# Side-chain edits to a minibinder against a surface-adhesin protein E-like domain

The target is a surface-adhesin protein E-like domain-containing protein from a Betaproteobacteria bacterium.

Target sequence: MKKLCALALLLTVHGAQADWVALAEQNGATFYIDLQTVTGSGELRQVWEMMDMPQPDAEGVRSVRFQMEYDCKGKRSRGLEMLAFADSMSAGKELARLGEDPEGWEDIESGSLYDKRLRAACGK

Starting minibinder sequence: MNKKALKGYLFIVKSLLGVELPEPAIKALKDPDYREAFKKEFVKKWIENTGESEERAEKKFDKLMKLLEQ

Co-folded model of the target and the binder:
């Protein structure tokens, strides 16, 4: 095997890694945010979040990874993408993939769980 | 069809509220009395687990009903 092939494999292993931070636990589900995925400029931030359960639901879904967009000044959120997985922590078979939530922007109520998520994504 | 959207939303509902909707429960929601009782419990749990207003919780219930009608 040529040394160049081995080096190329090492470079692909050094790609970005998820850094899931637990934000909340409810009904056995753990809610995570990956602050390393925070991007955007001005008042807008995009971030990946995840819901993980100890067992699959009735449809076989055990975790969901989703991208949110937050308006940090306007205190609004919208869903950009959602992926459902058969195993914990976005592992296993992808069972569903959804694009942008058709509801669009929704106001965030102060003190809600969504306000906590906004503060994490916006660095407040 | 909207089966994938419903699947994703049902997972969110279970994660937030601890409520599952297997097929027999979905069929039972066609009964107005059962639907009203379920709505009251859904809204109560939504407020308790998210800290959102009743108005917002009712919108989330309406979203579920719309997805189930597809």
């Amino acid at each position: 095997m040529k040394k160049l092939c081995a080096l190329a494999l090492l470079l692909t292993v050094h790609g970005a890694q998820a850094d899931w931070v637990a934000l909340a636990e409810q009904n056995g589900a753990t809610f995570y945010i990956d602050l390393q995925t925070v991007t955007g400029s001005g008042e807008l931030r995009q971030v990946w979040e995840m819901m993980d359960m100890p067992q699959p639901d009735a449809e076989g879904v055990r975790s969901v990874r989703f991208q949110m967009e937050y308006d940090c000044k306007g205190k609004r959120s919208r869903g950009l993408e959602m992926l459902a997985f058969a195993d914990s922590m976005s592992a296993g078979k992808e069972l569903a993939r959804l694009g942008e939530d058709p509801e669009g922007w929704e106001d965030i109520e102060s003190g809600s769980l969504y306000d906590k998520r906004l503060r994490a994504a916006c660095g407040k | 069809m909207n089966k994938k959207a419903l699947k994703g939303y049902l997972f969110i509902v279970k994660s937030l509220l601890g409520v599952e909707l297997p097929e027999p429960a979905i069929k039972a929601l066609k009964d107005p009395d059962y639907r009203e009782a379920f709505k009251k419990e859904f809204v109560k749990k939504w407020i308790e687990n998210t800290g959102e207003s009743e108005e917002r919780a009712e919108k989330k219930f309406d979203k579920l009903m719309k997805l189930l009608e597809q």

All structures and effects on binding described here are computed, not measured.

## Step 1. K7F/S15G

With K7F/S15G, predicted binding comes out stronger than for the starting design. Both positions lie in the binder's first helix. K7 rests against target E59 and V61, and the phenylalanine keeps these neighbours while reaching A84 and A96. S15 lies against target M51, whereas the glycine only grazes that residue and its surroundings. Either added nonpolar contact or reduced bulk could help, but the edits arrive together and neither can take the credit. The variant becomes the current lead.

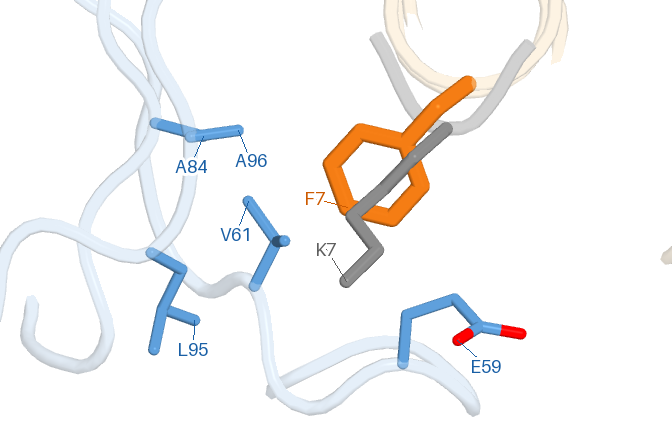
K7F beside target E59, V61, A84 and A96, with the old side chain in gray, the new one in orange and target residues in blue. Throughout, dashed lines are the polar contacts of just the one model drawn; some don't hold up in repeat predictions, and the text doesn't count them.

## Step 2. E52Y

E52Y appears to impair binding in the prediction. Binder E52, in the loop between the third and fourth helices, leans on target Y114 and sits near the like charge of E109. Tyrosine removes that repulsion and touches target E109, S112 and Y114, which looks favourable locally. Elsewhere, however, binder F7 parts from target V61 and binder I12 from target M51, so the ring may be accommodated at the first helix's expense. The edit is dropped.

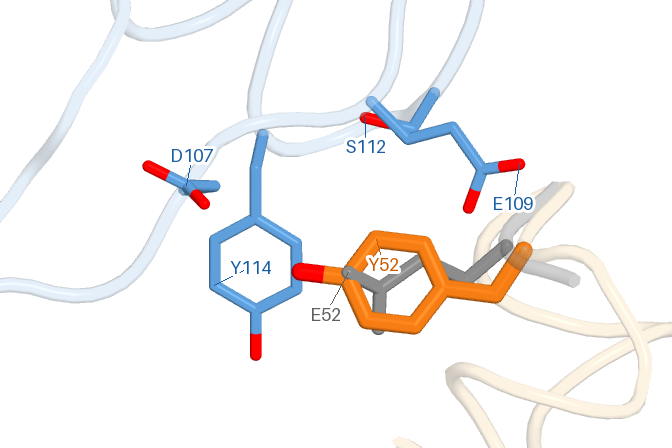
E52Y with target D107, E109, S112 and Y114.

## Step 3. L16R

The L16R variant, set against the current lead, is predicted to be a weaker binder. L16, in the first helix, contacts target F31 and forms a backbone hydrogen bond to N27. Arginine retains both interactions and adds a hydrogen bond to target Y114, but brings its positive charge close to R117. Binder F11 also loses target M51 and M53. The new bond probably fails to repay the repulsion and lost packing, and leucine stays.

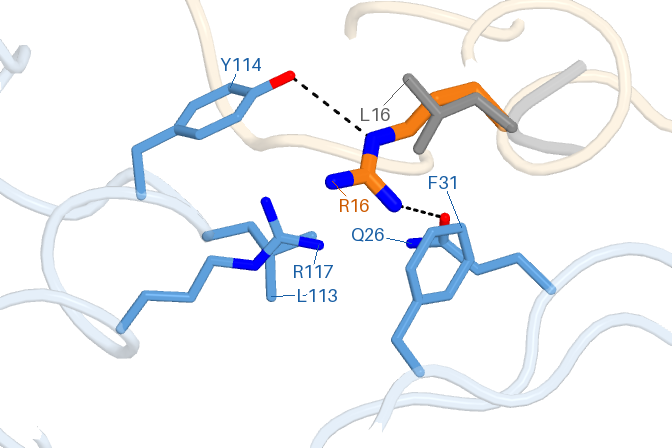
L16R among target Q26, F31, Y114 and R117.

## Step 4. F7D

The binder carrying F7D matches the current lead in computed binding. Aspartate gives up the ring's contacts with target E59, V61, A84 and A96 and merely brushes L98. Other contacts rearrange, with binder F11 moving from target M51 and M53 to A84. The ring at position 7 thus seems dispensable, which cautions against attributing the first step's gain to it. As nothing is gained, F7 is retained.

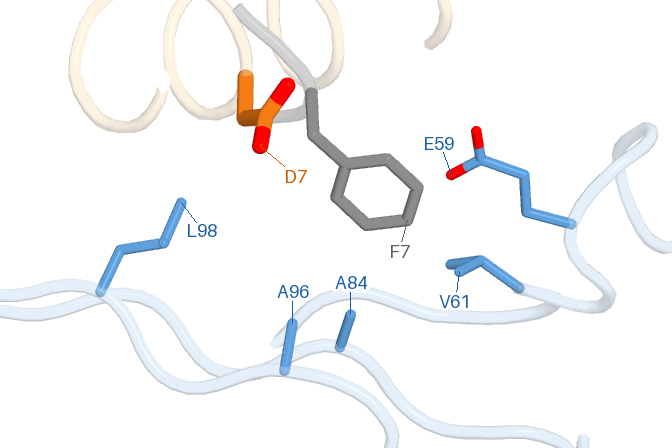
F7D with target E59, V61, A84, A96 and L98.

## Step 5. K4E

For K4E, predicted binding persists essentially unchanged relative to the current lead. In the binder's N-terminal loop, lysine and glutamate both lie against target L98. A contact made through the aliphatic part of either side chain would explain why reversing the charge matters so little. The lead keeps K4.

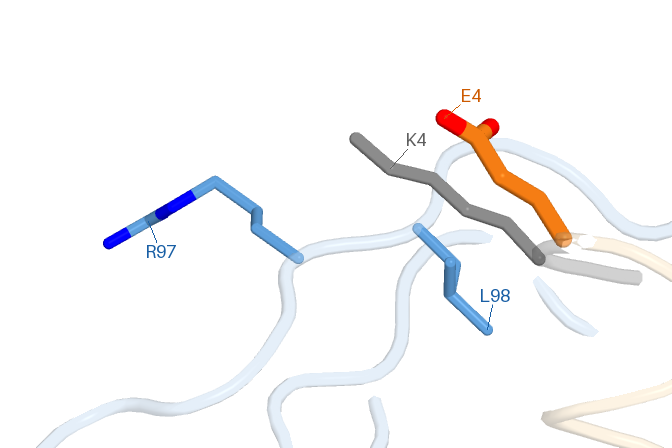
K4E next to target R97 and L98.

## Step 6. G18I

With G18I, modelled binding comes out weaker than for the current lead. G18, in the loop after the first helix, only skims target N27, and isoleucine finds no lasting partner. The binder shifts on the target, separating its F7 from target V61 and A96 and its F11 from target M51. A branched residue may be unable to adopt the backbone conformation that glycine allows here, and the edit is set aside.

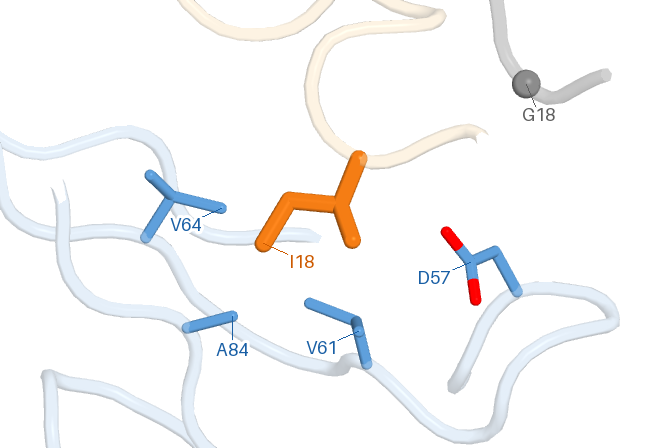
G18I, with the old binder laid onto the new pose and target D57, V61, V64 and A84 drawn.

## Step 7. G15P

G15P appears to have no appreciable effect on predicted binding. Proline makes fuller contact with target M51 and M53 than glycine does, while binder F11 leaves these methionines for target M82 and A84. The exchanges may roughly cancel, although proline is usually awkward in a helix. Glycine remains in the lead.

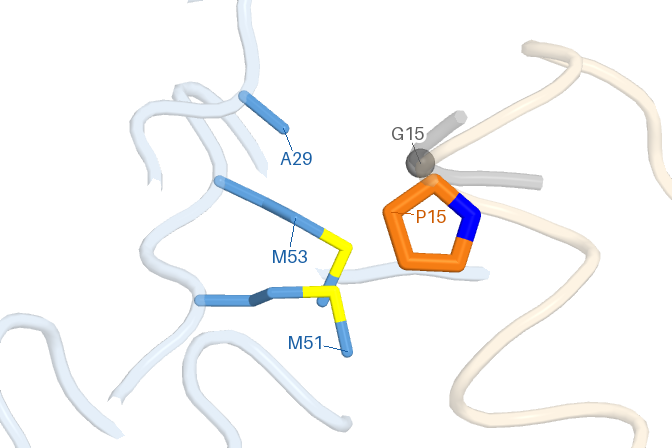
G15P beside target A29, M51 and M53.

## Step 8. G15E/K63F

Set against the current lead, the G15E/K63F variant is computed to bind more weakly. Glutamate places a charge against target M51 and M53, close to the acidic D57. In the fourth helix, phenylalanine replaces the salt bridge from K63 to target D101 with a contact to P102, while still touching E103. Both changes are plausible electrostatic penalties, but this step cannot separate them, and neither is kept.

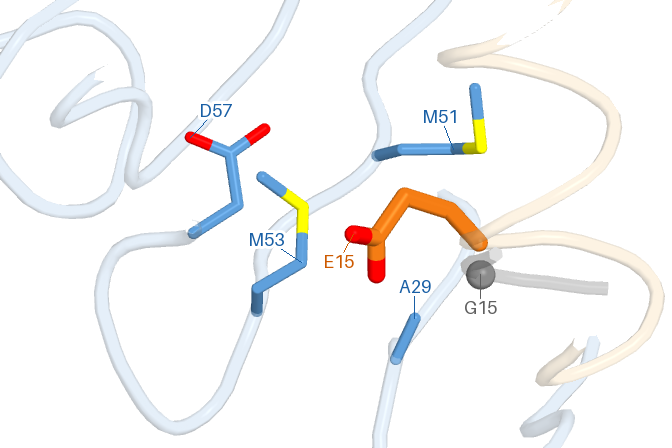
G15E with target A29, M51, M53 and D57.

## Step 9. K63M

The binder carrying K63M is predicted to match the current lead. Methionine preserves the contact with target E103 but cannot form the salt bridge to D101. That bridge therefore seems to contribute little, and the previous step's loss more likely comes from E15 or the bulk of F63. The lead continues with K63.

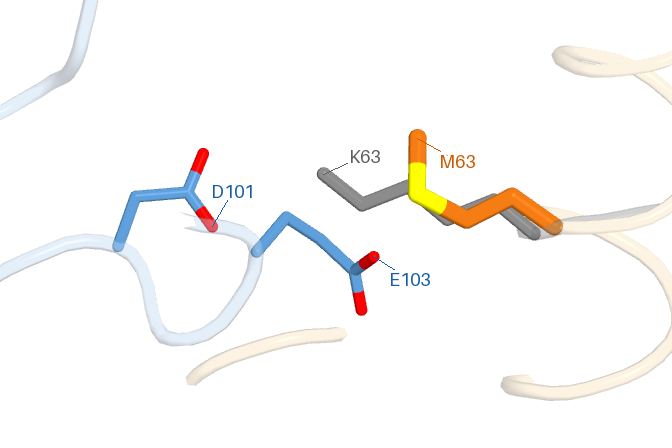
K63M near target D101 and E103.

## Step 10. E52D

For E52D, computed binding deteriorates relative to the current lead. The shorter aspartate still sits near the negative charge of target E109 but no longer reaches Y114, apparently keeping the cost of glutamate without its benefit. Since tyrosine reaches Y114 and also fares worse, touching that ring is not sufficient by itself. Glutamate, which stays, may offer a suitable reach without excess bulk.

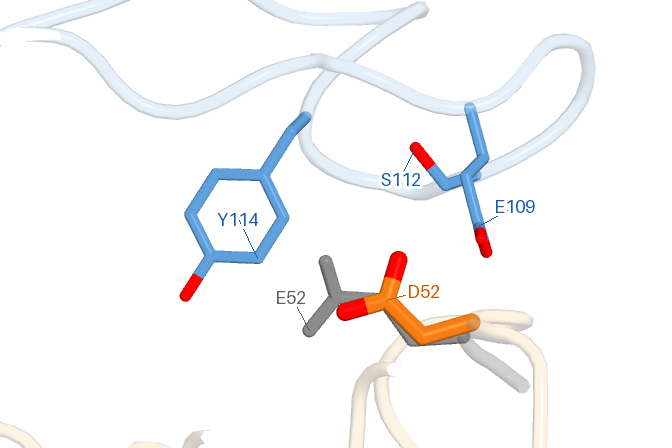
E52D with target E109, S112 and Y114.

## Step 11. M1W

With M1W, predicted binding comes out stronger than for the current lead. The binder's N-terminal methionine has no stable partner, whereas tryptophan settles against target L98, D101 and P102. Binder K4 lets go of target L98, but binder I12 gains target V64 and F66. The broad indole ring plausibly anchors a loose end of the chain where a target strand runs into a loop. This variant becomes the current lead.

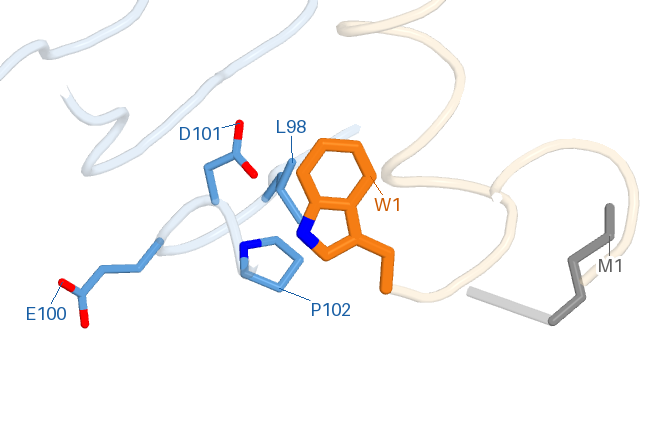
M1W beside target L98, E100, D101 and P102, with the old binder laid onto the new pose.

## Step 12. E20K

E20K appears to weaken modelled binding. E20, in the loop after the first helix, makes only glancing contact with target A58. Lysine might seem suited to the nearby acidic target D57, yet it forms no steady interaction. Binder K14 loses its packing against D57, and binder I12 loses target V64 and F66. The local contacts do not explain these changes, and the edit is discarded.

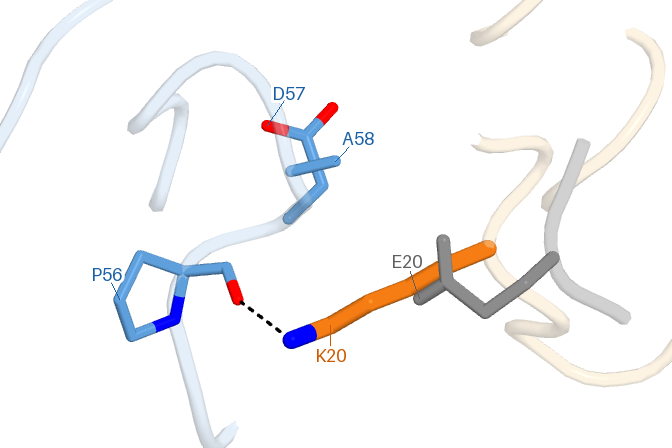
E20K with target P56, D57 and A58.

## Step 13. A5D

The A5D variant, set against the current lead, is predicted to be a far stronger binder. Alanine and aspartate both touch target L98 from the N-terminal loop, so the direct contact does not account for the gain. The difference appears in neighbouring binder residues: W1 now hydrogen-bonds to the backbone of target G99 and E100, and L6 meets target L98. Aspartate often stabilises the start of a helix, and here it may organise the terminus so that the tryptophan seats more fully. A5D is carried forward in the lead.

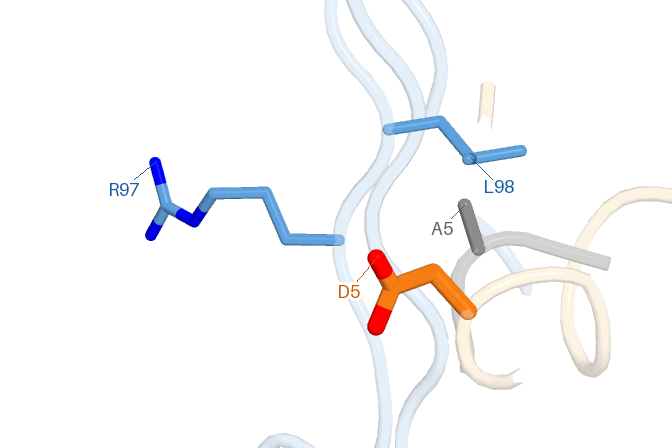
A5D next to target R97 and L98.

## Step 14. F11W/S53G

The binder carrying F11W/S53G underperforms the current lead in predicted binding. F11, in the first helix, spreads across target M51, M53, D57 and V61 through V64. Tryptophan hydrogen-bonds to target D57 but leaves M51 and M53 for M82, A84 and L98. Glycine at binder loop position 53 keeps the backbone bond to target E109 and loses the one made by the serine hydroxyl. The binder also shifts, and W1 loses its hydrogen bonds. Either edit could be responsible, and both are dropped.

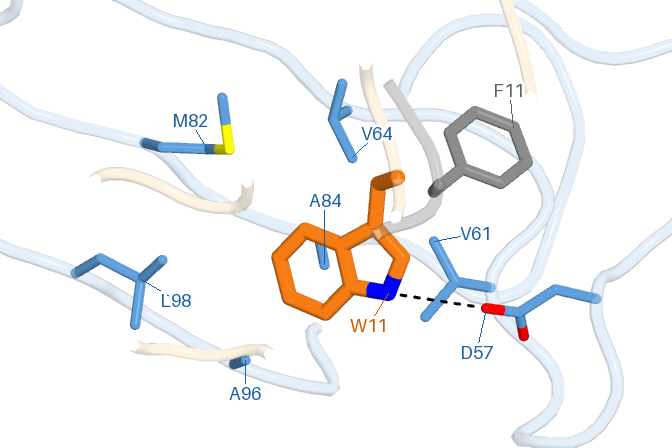
F11W among target D57, V61, V64, M82, A84 and L98.

## Step 15. F11Y/G51H

For F11Y/G51H, predicted binding deteriorates sharply relative to the current lead. Tyrosine, like tryptophan, abandons target M51 and M53 for M82 and A84, and binder W1 again loses its hold on target L98, G99 and E100. At binder loop position 51, histidine remains only marginally in touch with target S112, as glycine is. The recurring pattern suggests that the site suits phenylalanine better than larger, more polar rings, although neither replacement is tested alone. The lead is unchanged.

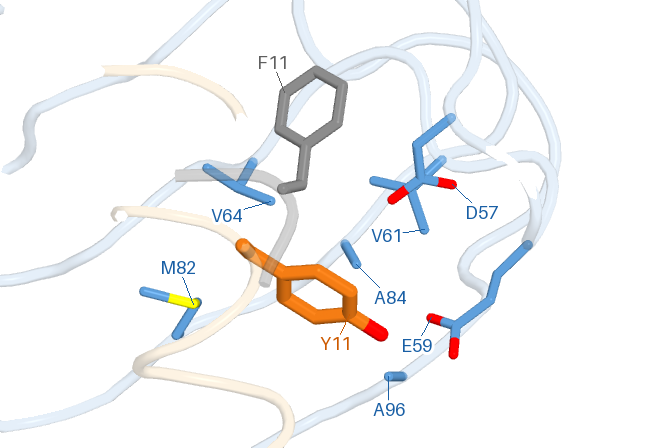
F11Y with target D57, V61, V64, M82 and A84.

## Step 16. R56K

With R56K, computed binding comes out about equal to that of the current lead. From the fourth helix, either side chain donates a hydrogen bond to the backbone of target D107. A long, positively charged donor seems sufficient, with no special need for the guanidinium group. R56 is retained.

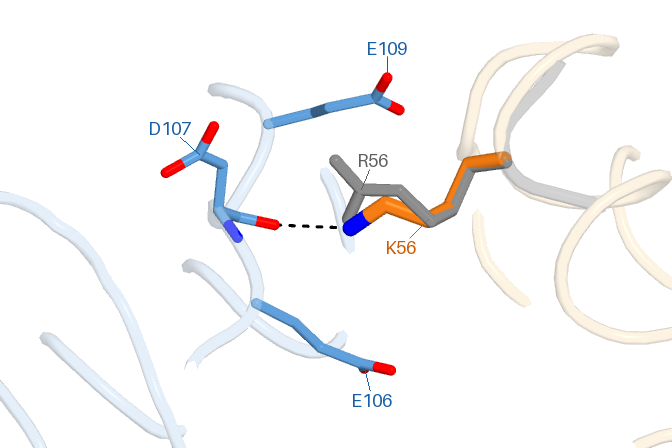
R56K near target E106, D107 and E109.

## Step 17. G8Q

G8Q is predicted to impair binding. G8, in the first helix, lightly touches target V64, M82 and A84. Glutamine reaches target G79 and M82 and hydrogen-bonds to the G99 backbone, while binder W1 loses its own bonds to target G99 and E100 and its contact with L98. The new side chain seems to compete with the tryptophan anchor, and glycine stays.

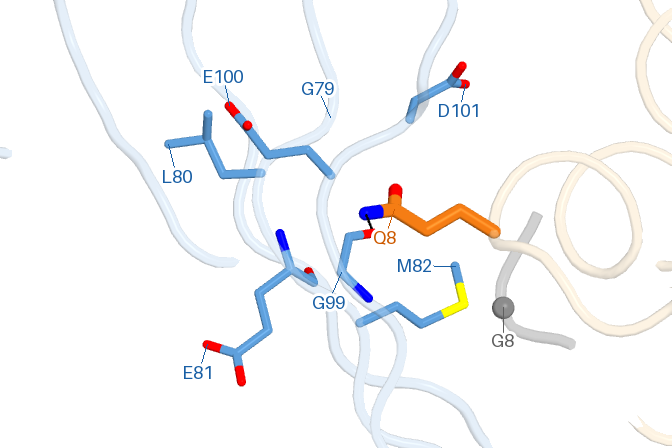
G8Q with target G79, M82, G99 and E100, the old binder laid onto the new pose.

## Step 18. Y9M

Set against the current lead, the Y9M variant is a far weaker binder in the prediction. Y9, in the first helix, rests on target M82, which methionine scarcely reaches. Binder W1 also loses its bond to target G99, binder L6 parts from target L98, and binder I12 from target M51. The penalty is large for so modest a direct contact, suggesting that the ring also braces the surrounding interface. Tyrosine is kept.

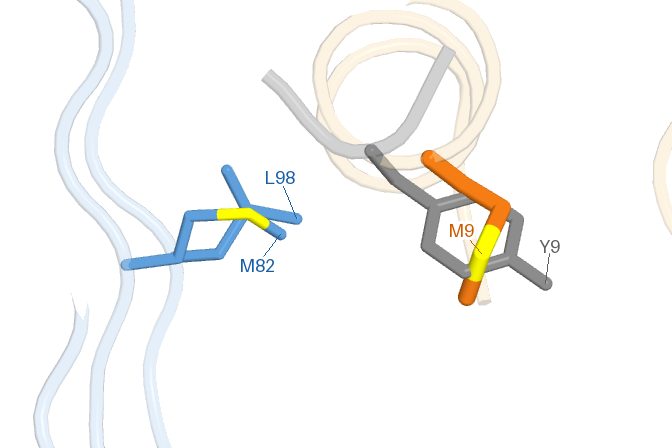
Y9M beside target M82 and L98.

## Step 19. K14M

The binder carrying K14M falls short of the current lead in modelled binding. K14 extends from the first helix to form salt bridges with target D57 and E59. Methionine has a similar length but no charge, and it makes no persistent contact. Binder G15 also loses its backbone hydrogen bond to target N27. Charge pairing with this acidic loop therefore appears to matter, and the edit is not adopted.

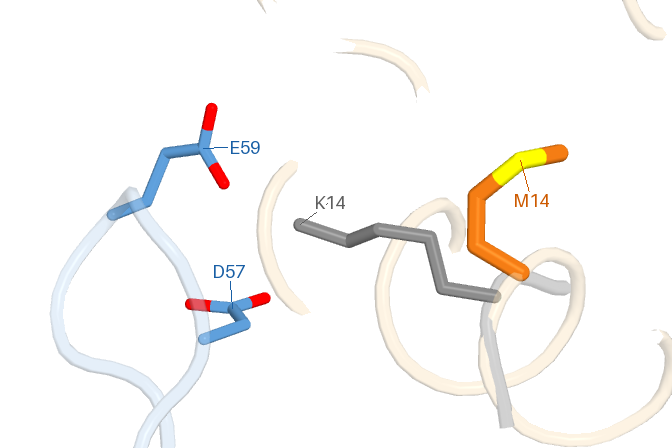
K14M with target D57 and E59.

## The resulting design and what the target favours

The best design overall is the lead from step 13, which carries M1W/A5D/K7F/S15G. It is predicted to bind far more strongly than the starting design, and its interface is modelled with confidence.

Final sequence: WNKKDLFGYLFIVKGLLGVELPEPAIKALKDPDYREAFKKEFVKKWIENTGESEERAEKKFDKLMKLLEQ

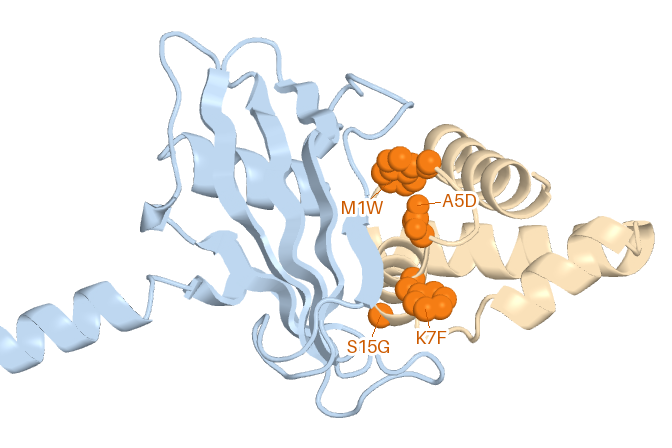
The whole final complex, with the target in pale blue, the binder in pale orange and side chains that differ from the start as orange spheres.

The predictions favour a binder anchored by its N-terminus and first helix. Tryptophan at position 1 covers the target segment from L98 to P102, and aspartate at position 5 appears to help it bond to the backbone there. Along the helix, the favoured arrangement has tyrosine at 9 against target M82, phenylalanine at 11 across M51, M53 and the adjacent strand, and a positive charge at 14 for D57 and E59. Binder I12 and L16 complete this largely nonpolar face. Glycine is preferred to the larger residues tried at 8 and 18, while position 15 accepts glycine or proline.

Further along the binder, glutamate at 52, against target Y114, is favoured over both aspartate and tyrosine. Positions 4, 7, 56 and 63 tolerate the single edits tried and seem to offer the most freedom.

The predictions argue against an arginine at 16 near target R117, a lysine at 20 and, less certainly, an acid at 15 or a larger ring at 11. Above all, they disfavour edits that gain a local contact while dislodging binder W1 or loosening the first helix from the target's strands.